Client: My target is a bacterial protein-tyrosine-phosphatase, an enzyme that removes phosphate from tyrosine residues, and my binder is an antibody Fv.

Target sequence: MKRKLLFVCLGNICRSPMAEFVMKDLAEKAGRAEDFEIESRGTSDWEHGNPIHKGTQGIFKQYEIPYSQSKASLQIRPEDFGYFDEIYALDSSNYQDLQAMSPASESHKIKMLVETGVPDPWYTGDFEETYRLVKSSCQKILDEM

Starting design: VH: QVQLQESGPGLVKPSETLSLTCTVSGFSVTRYDWHWVRQAPGKGLEWLGVIIYNGETAYNTPFTSRLTISVDTSKNQFSLKLSSVTAADTAVYYCARSKRRYFDHWGQGTLVTVSS VL: EIVLTQSPDFQSVTPKEKVTITCRASQSVWDFLHWYQQKPDQSPKLLIKHASTLESGIPSRFSGSGSGTDFTLTINSLEAEDAATYYCQQYIGGRATFGQGTKLEIK

A model of the two together, with the target as the first chain:
């Protein structure tokens, strides 16, 4: 049975797409791609329809991570809370927003990807830091079962 | 409809603290990036700083020791305090909103004169 | 800090002429460069976002181009109401900057 994983940040162009495709790449390289269904969303519609940020694309190119060139920003929808098994917030603000948006019956699915949060590279400019934190956390998810 | 309105004293004495408030209607002050921008008479636009959706702030380098930007969620407002003002701080002060890129909403601006 | 340098600082122009204003960034801003028009005693008004996307309600005689460090605002067939000061702006890494402005006058 596939584990359905959802990664969520504010705009769905920097952090959560990085987590999505890094997780897909780790699962593929481990021969476990069939064990996971992996997507990403934003808490906001600010970037709706926009492509992955060029900084994140730069990380994918640098570390040879395959990604979908057609991936576009999408805000989390009510049906997503029921569909996904695990919902990973990229920071505490994402976590609080998700808790407020979630049906009470699904709120237990919402977790912090990194305990201290992943700083938003939109503001910091540090996409390497984002990659390091995301990869480490995704590797732990892969190692669990 | 989103509206931004600056308010505060139009006259401030040198060495005192300039204090302005931006009242936001139509959107929650907790959901966007909220900026202060000023314009001295006859001069260009100067970005002062921002408070973002998670409460973090960033200030333009010349102002880091004098500037505080804060939010009051109960009144749906964000504020600017600029300490130790001089005549060089005389300007029209604007509040503005962004969704992390460009400023899509501006207040009408308020003139603050620093004079004895 | 990302410095934006506009050229020219000032231009006196005849109606119906094509006007070109440039903005150069001190380092790449990709296409995250935006243009504003400011008329006397008014707030700035967004014209162009993301280098080339016209804001809703802005006349089609305005256009923008460029990426990386070199950007251009073009006004095709200038009108009298276009007399204003124009600014470029970026907001990358949590810190915004404006160009110094370009003032356009008619005649």
């Amino acid at each position: 049975m596939k584990r359905k994983l959802l990664f969520v940040c504010l705009g769905n162009i920097c952090r959560s797409p990085m987590a999505e495709f890094v997780m897909k790449d780790l699962a593929e390289k481990a021969g476990r791609a069939e064990d996971f269904e992996i997507e990403s969303r934003g808490t906001s519609d600010w970037e709706h329809g926009n492509p992955i940020h060029k900084g994140t694309q730069g990380i994918f190119k640098q570390y040879e991570i395959p990604y979908s060139q057609s991936k576009a920003s999408l805000q989390i929808r009510p049906e997503d809370f029921g569909y996904f098994d695990e919902i990973y917030a990229l920071d505490s603000s994402n976590y609080q927003d998700l808790q407020a948006m979630s049906p009470a019956s699904e709120s237990h699915k919402i977790k912090m990807l990194v305990e201290t949060g992943v700083p938003d590279p939109w503001y910091t400019g540090d996409f390497e830091e984002t990659y390091r934190l995301v990869k480490s956390s995704c590797q732990k998810i892969l190692d669990e079962m | 409809q989103v509206q931004l309105q600056e308010s505060g004293p139009g006259l401030v004495k040198p060495s005192e603290t300039l204090s302005l408030t931006c009242t936001v209607s139509g959107f929650s002050v907790t959901r966007y990036d909220w900026h202060w921008v000023r314009q001295a008479p006859g001069k260009g636009l100067e970005w002062l700083g921002v408070i973002i959706y998670n409460g973090e702030t960033a200030y333009n380098t010349p102002f880091t020791s004098r500037l505080t930007i804060s939010v009051d969620t109960s009144k749906n407002q964000f504020s600017l305090k600029l300490s130790s003002v001089t005549a060089a701080d005389t300007a029209v002060y604007y509040c503005a909103r962004s969704k992390r890129r460009y400023f899509d909403h501006w207040g009408q601006g308020t003139l603050v004169t620093v004079s004895s | 800090e990302i410095v934006l340098t506009q050229s020219p600082d000032f231009q006196s122009v005849t109606p119906k002429e094509k006007v070109t204003i440039t903005c150069r960034a001190s380092q790449s801003v990709w296409d995250f460069l935006h243009w504003y028009q400011q008329k006397p005693d008014q707030s700035p008004k967004l014209l162009i976002k993301h280098a080339s996307t016209l804001e809703s309600g802005i006349p089609s005689r305005f256009s923008g181009s460029g990426s990386g460090t070199d950007f251009t605002l073009t006004i095709n067939s200038l009108e009298a109401e276009d007399a204003a000061t124009y600014y470029c702006q970026q907001y990358i890494g949590g810190r915004a900057t404006f160009g110094q402005g370009t003032k356009l006058e008619i005649k």

Where do they meet?

Consultant: Numbering sequentially along each chain, the site combines the target's aromatic W46, W122 and Y123 with its acidic E47 and D120. The heavy chain covers most of this patch, while the light chain meets target H53, K54 and the backbone of W122 and Y123. Every structure and binding outcome here is computed, not measured.

Client: What happens with heavy D33V/light Y91F?

Consultant: This variant is predicted to bind more weakly than the start, which remains the running best. Heavy D33, in CDR-H1, hydrogen-bonds to target Y123, while light Y91, in CDR-L3, only grazes target W122 and Y123. Valine's side chain cannot form that bond, which may matter, but the variant has no reliable modelled position and neither swap is isolated.

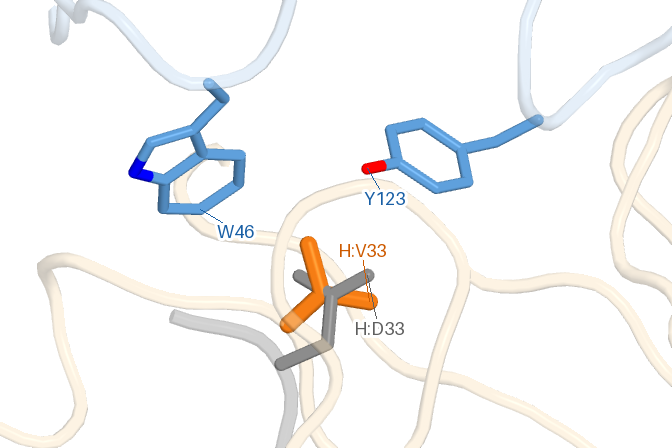
Heavy D33V beside target W46 and Y123, with the old side chain gray, the new one orange and target residues blue. Throughout, dashed lines are the polar contacts of just the one model drawn; the description keeps to bonds found in a majority of the models.

Client: And heavy Y32L/light G94S?

Consultant: The pair is computed to be unfavorable and is dropped. In the start, heavy Y32 in CDR-H1 rests against target W46, and light G94 in CDR-L3 shares a backbone hydrogen bond with target Y123. Glycine may permit a loop shape that serine resists, but the variant cannot be placed with confidence, so the cause stays open.

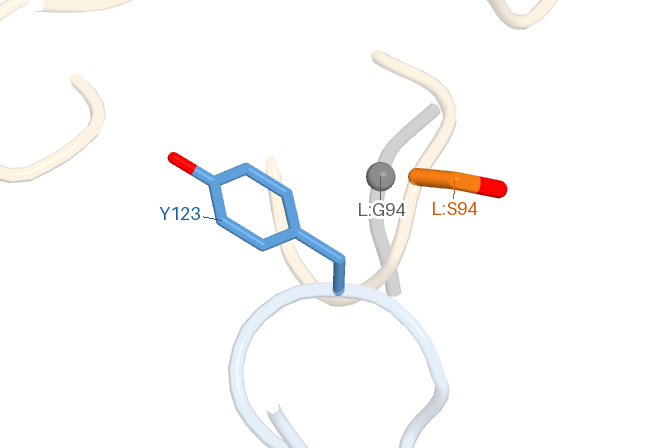
Light G94S near target Y123, with the variant laid onto the earlier design's pose.

Client: What about heavy D33E?

Consultant: It is predicted to bind more tightly and becomes the running best. Like aspartate, glutamate lies against target Y123 and hydrogen-bonds to it, although heavy R100 loses its packing on that ring. The extra methylene may let the carboxylate reach its partner more comfortably; the contacts alone do not explain the gain.

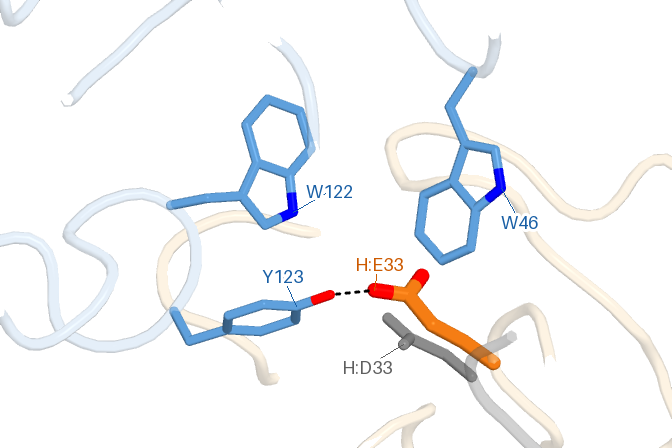
Heavy D33E with target W46, W122 and Y123.

Client: How does adding heavy A58I/light G93Y fare?

Consultant: It is predicted to boost binding greatly, and both swaps carry forward. In CDR-H2, heavy I58 reaches target Y123, where alanine has no stable contact. In CDR-L3, light Y93 keeps glycine's backbone bond to target W122 and adds packing against target G125.

Elsewhere, heavy Y53 gains hydrogen bonds to target R15, D91 and D120, while light G94 loses its backbone bond to target Y123. The larger side chains plausibly fill gaps and reseat the interface, but neither can take sole credit.

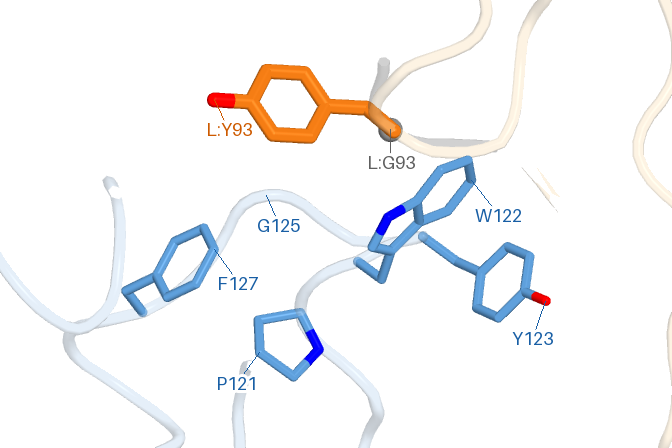
Light G93Y with target W122, Y123, G125 and F127.

Client: What does heavy Y53G do?

Consultant: The variant is far less likely to bind, by the model, so tyrosine stays. Besides its hydrogen bonds to target R15, D91 and D120, this CDR-H2 residue nestles against target L10, S93 and Y123. Glycine keeps none of that. A ring tipped with a hydroxyl seems well suited to this mix of nonpolar and charged neighbors.

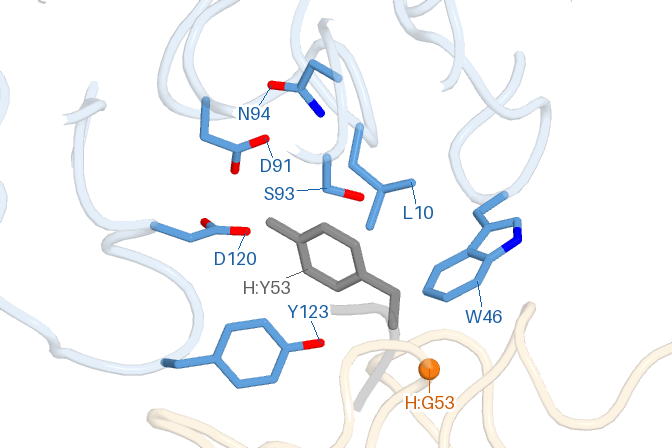
Heavy Y53G with target L10, D91, S93, D120 and Y123.

Client: And heavy R31V/light Y93V?

Consultant: Together they are computed to be strongly unfavorable, and neither is kept. Heavy R31 in CDR-H1 only brushes target W46, and valine there makes no lasting contact. Light V93 loses the backbone bond to target W122 and most contact with G125, though light G94 picks up a backbone bond to target W122. The light swap looks the likelier cause, perhaps because a short, branched side chain fits this loop poorly, but it is not tested alone.

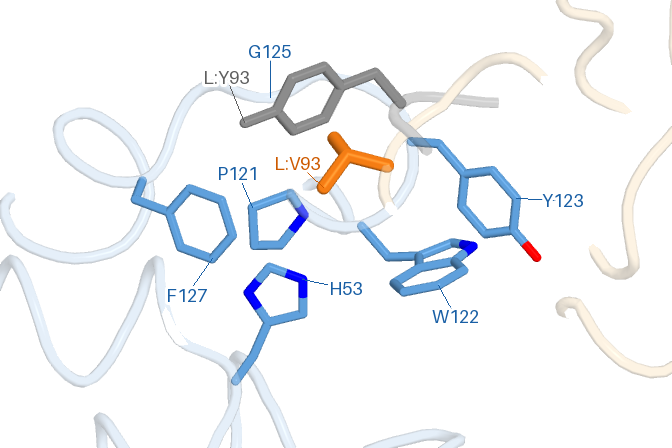
Light Y93V with target H53, P121, W122 and G125.

Client: What about light Y93F?

Consultant: Predicted binding is essentially unchanged, and the running best keeps tyrosine. Phenylalanine preserves both the backbone bond to target W122 and the packing against G125, suggesting that the hydroxyl contributes little here.

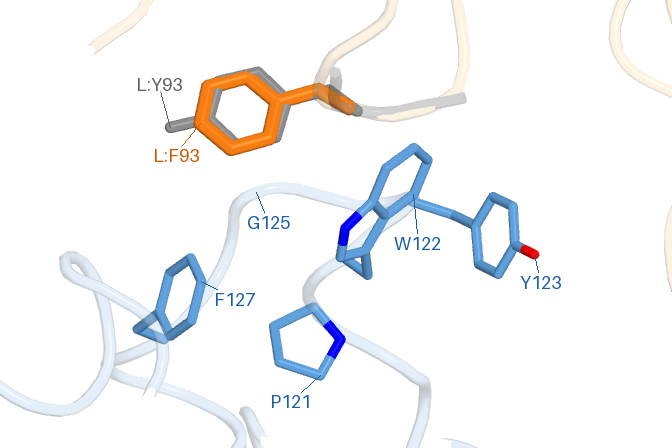
Light Y93F with target P121, W122, G125 and F127.

Client: How does heavy Y53A/heavy K99H compare?

Consultant: It is predicted to bind much more weakly and is set aside. Heavy A53 loses the tyrosine's whole network, and heavy E33 loses its packing against target W46. In CDR-H3, heavy H99 leans on target W46 just as lysine does. Given the glycine result, the missing tyrosine could be explanation enough, though histidine may contribute.

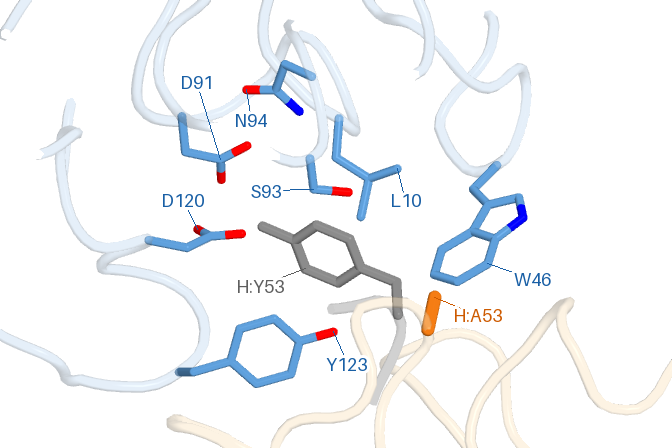
Heavy Y53A with target L10, D91, S93, D120 and Y123.

Client: And heavy R100T?

Consultant: That swap is predicted to diminish binding sharply, so arginine stays. Heavy R100, in CDR-H3, stretches along target L10, W46, W122 and Y123 and forms a salt bridge with D120. Threonine retains only the W46 contact. It appears too short to span the aromatic cluster, and it has no charge to pair with the acid.

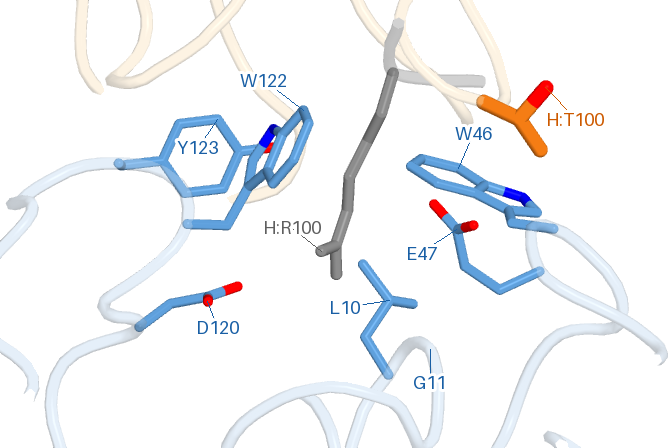
Heavy R100T with target L10, W46, D120, W122 and Y123.

Client: What comes of heavy Y32G/light F32Q?

Consultant: This variant is more likely to bind, by the model, and becomes the running best. Heavy G32 gives up most of the tyrosine's contact with target W46, and light Q32, in CDR-L1, loses the phenylalanine's contact with target H53. Meanwhile, heavy R100 gains a salt bridge to target E47. Removing bulk may let CDR-H3 settle better, though the two swaps' roles cannot be separated.

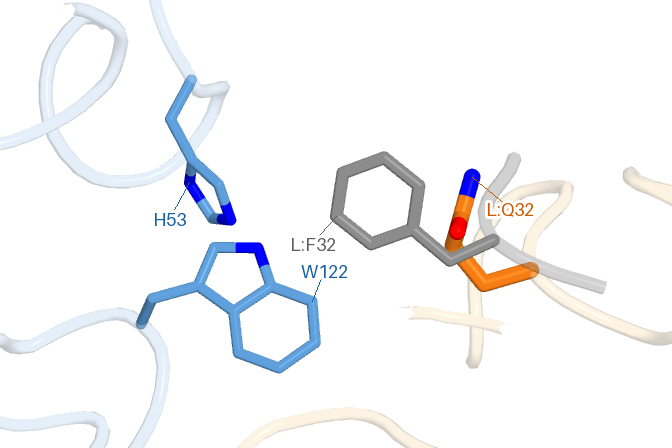
Light F32Q with target H53 and W122.

Client: What about heavy R100H/light Y93R?

Consultant: The pair is computed to be roughly neutral, leaving the running best as it is. Heavy H100 lacks arginine's salt bridges to target E47 and D120, but hydrogen-bonds to E47 and Y123 and still lies against W46 and W122. Light R93 keeps contact with target G125 without the backbone bond to W122, and heavy R101 loses its packing on target W122. Histidine's polar ring may stand in for arginine, or the swaps may offset each other.

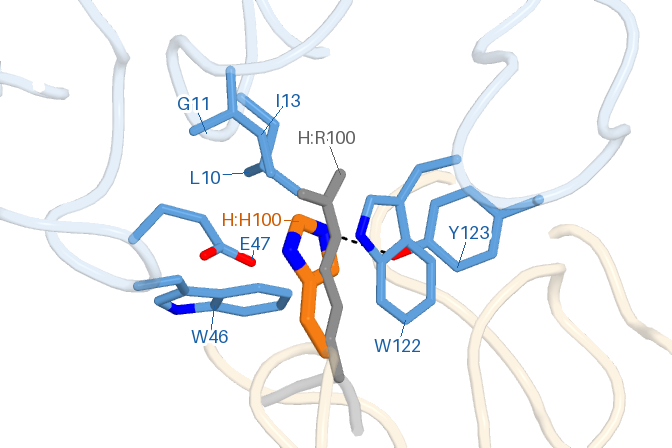
Heavy R100H with target L10, W46, E47, W122 and Y123.

Client: And heavy K99W/heavy R101Q?

Consultant: Binding is predicted to be far weaker, so both are dropped. Heavy W99 contacts target W46, as lysine does. Further along CDR-H3, heavy R101 forms a salt bridge with target E47 and rests on W122, whereas glutamine merely skims them. Heavy R100 also loses its bridge to target E47, and heavy E33 its packing against target W46. Lost charge pairing is a plausible cause, though tryptophan's bulk could also disturb the loop.

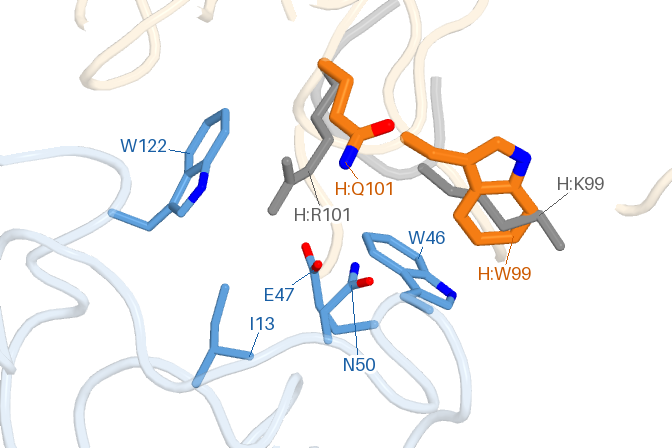
Heavy K99W/heavy R101Q with target W46, E47, N50 and W122.

Client: How about heavy R31S?

Consultant: It is predicted to bind about as tightly, and is not carried forward. Arginine makes only glancing contact with target W46 and D97, and serine still brushes W46. Heavy R101 loses its packing on target W122 at no evident cost. Heavy position 31 therefore looks peripheral.

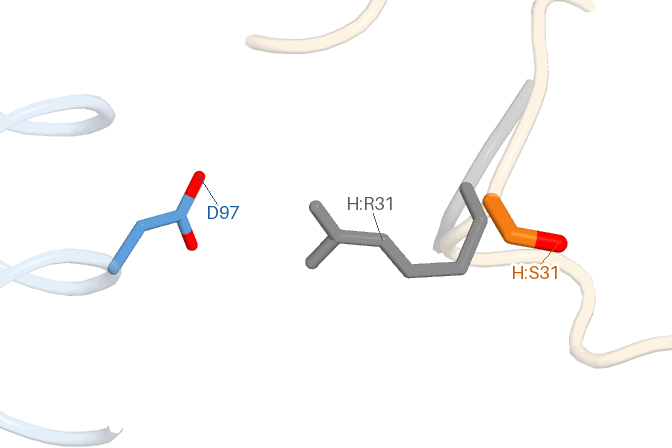
Heavy R31S with target D97.

Client: What does heavy R100M do?

Consultant: It is computed to be unfavorable, and arginine is retained. Methionine lies along target L10, W46 and W122 and makes a backbone hydrogen bond with W122, but the salt bridges to E47 and D120 and the hydrogen bond to Y123 disappear. Nonpolar length apparently replaces only part of what arginine supplies.

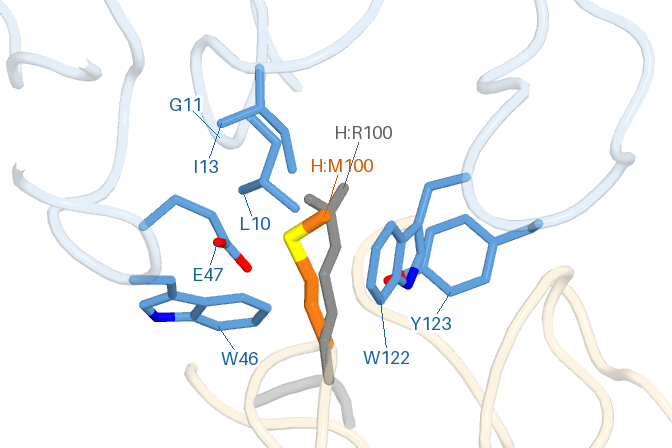
Heavy R100M with target L10, W46, E47, W122 and Y123.

Client: And heavy R101M?

Consultant: The swap is predicted to diminish binding, so the running best stands. Arginine's salt bridge to target E47 and its packing on W122 give way to faint contact with W46 and E47. Since other variants shed that packing without apparent harm, the charge is probably the greater loss.

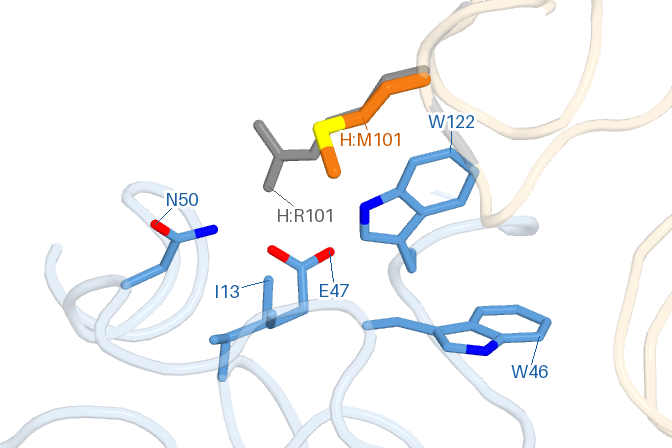
Heavy R101M with target W46, E47, N50 and W122.

Client: Which design comes out best overall?

Consultant: The one carrying heavy Y32G/D33E/A58I and light F32Q/G93Y. It is predicted to bind far more tightly than the start, with a confidently modelled interface.

Its sequence: VH: QVQLQESGPGLVKPSETLSLTCTVSGFSVTRGEWHWVRQAPGKGLEWLGVIIYNGETIYNTPFTSRLTISVDTSKNQFSLKLSSVTAADTAVYYCARSKRRYFDHWGQGTLVTVSS VL: EIVLTQSPDFQSVTPKEKVTITCRASQSVWDQLHWYQQKPDQSPKLLIKHASTLESGIPSRFSGSGSGTDFTLTINSLEAEDAATYYCQQYIYGRATFGQGTKLEIK

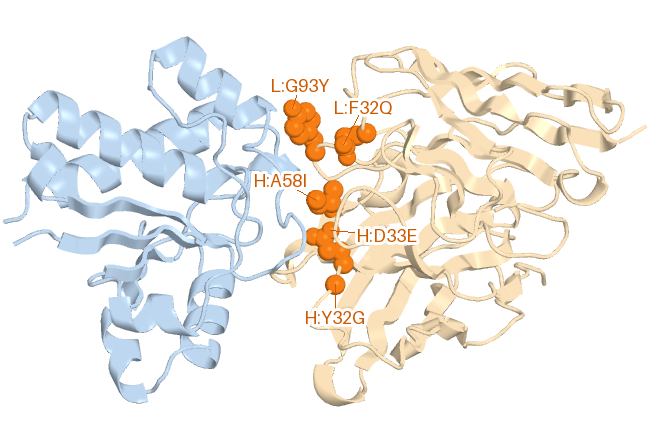
The whole final complex, with the target pale blue, the binder pale orange and side chains that differ from the start as orange spheres.

Client: So what does this target want from a binder?

Consultant: The predictions favor side chains that combine packing with polar bonds. Heavy Y53 reaches target R15, D91 and D120, while heavy R100 and R101 lie against the target's aromatic patch and pair with its acids. Histidine may serve at heavy 100, though it appears only alongside another swap. At heavy 33, facing target Y123, glutamate is preferred to aspartate.

Heavy I58 and light Y93 are favored as a pair, with phenylalanine doing as well at light 93. So are heavy G32 and light Q32, which shows that not every aromatic contact is worth keeping. The predictions argue against shrinking heavy 53, placing threonine or methionine at heavy 100, removing the charge at heavy 101 and, less certainly, putting valine at light 93.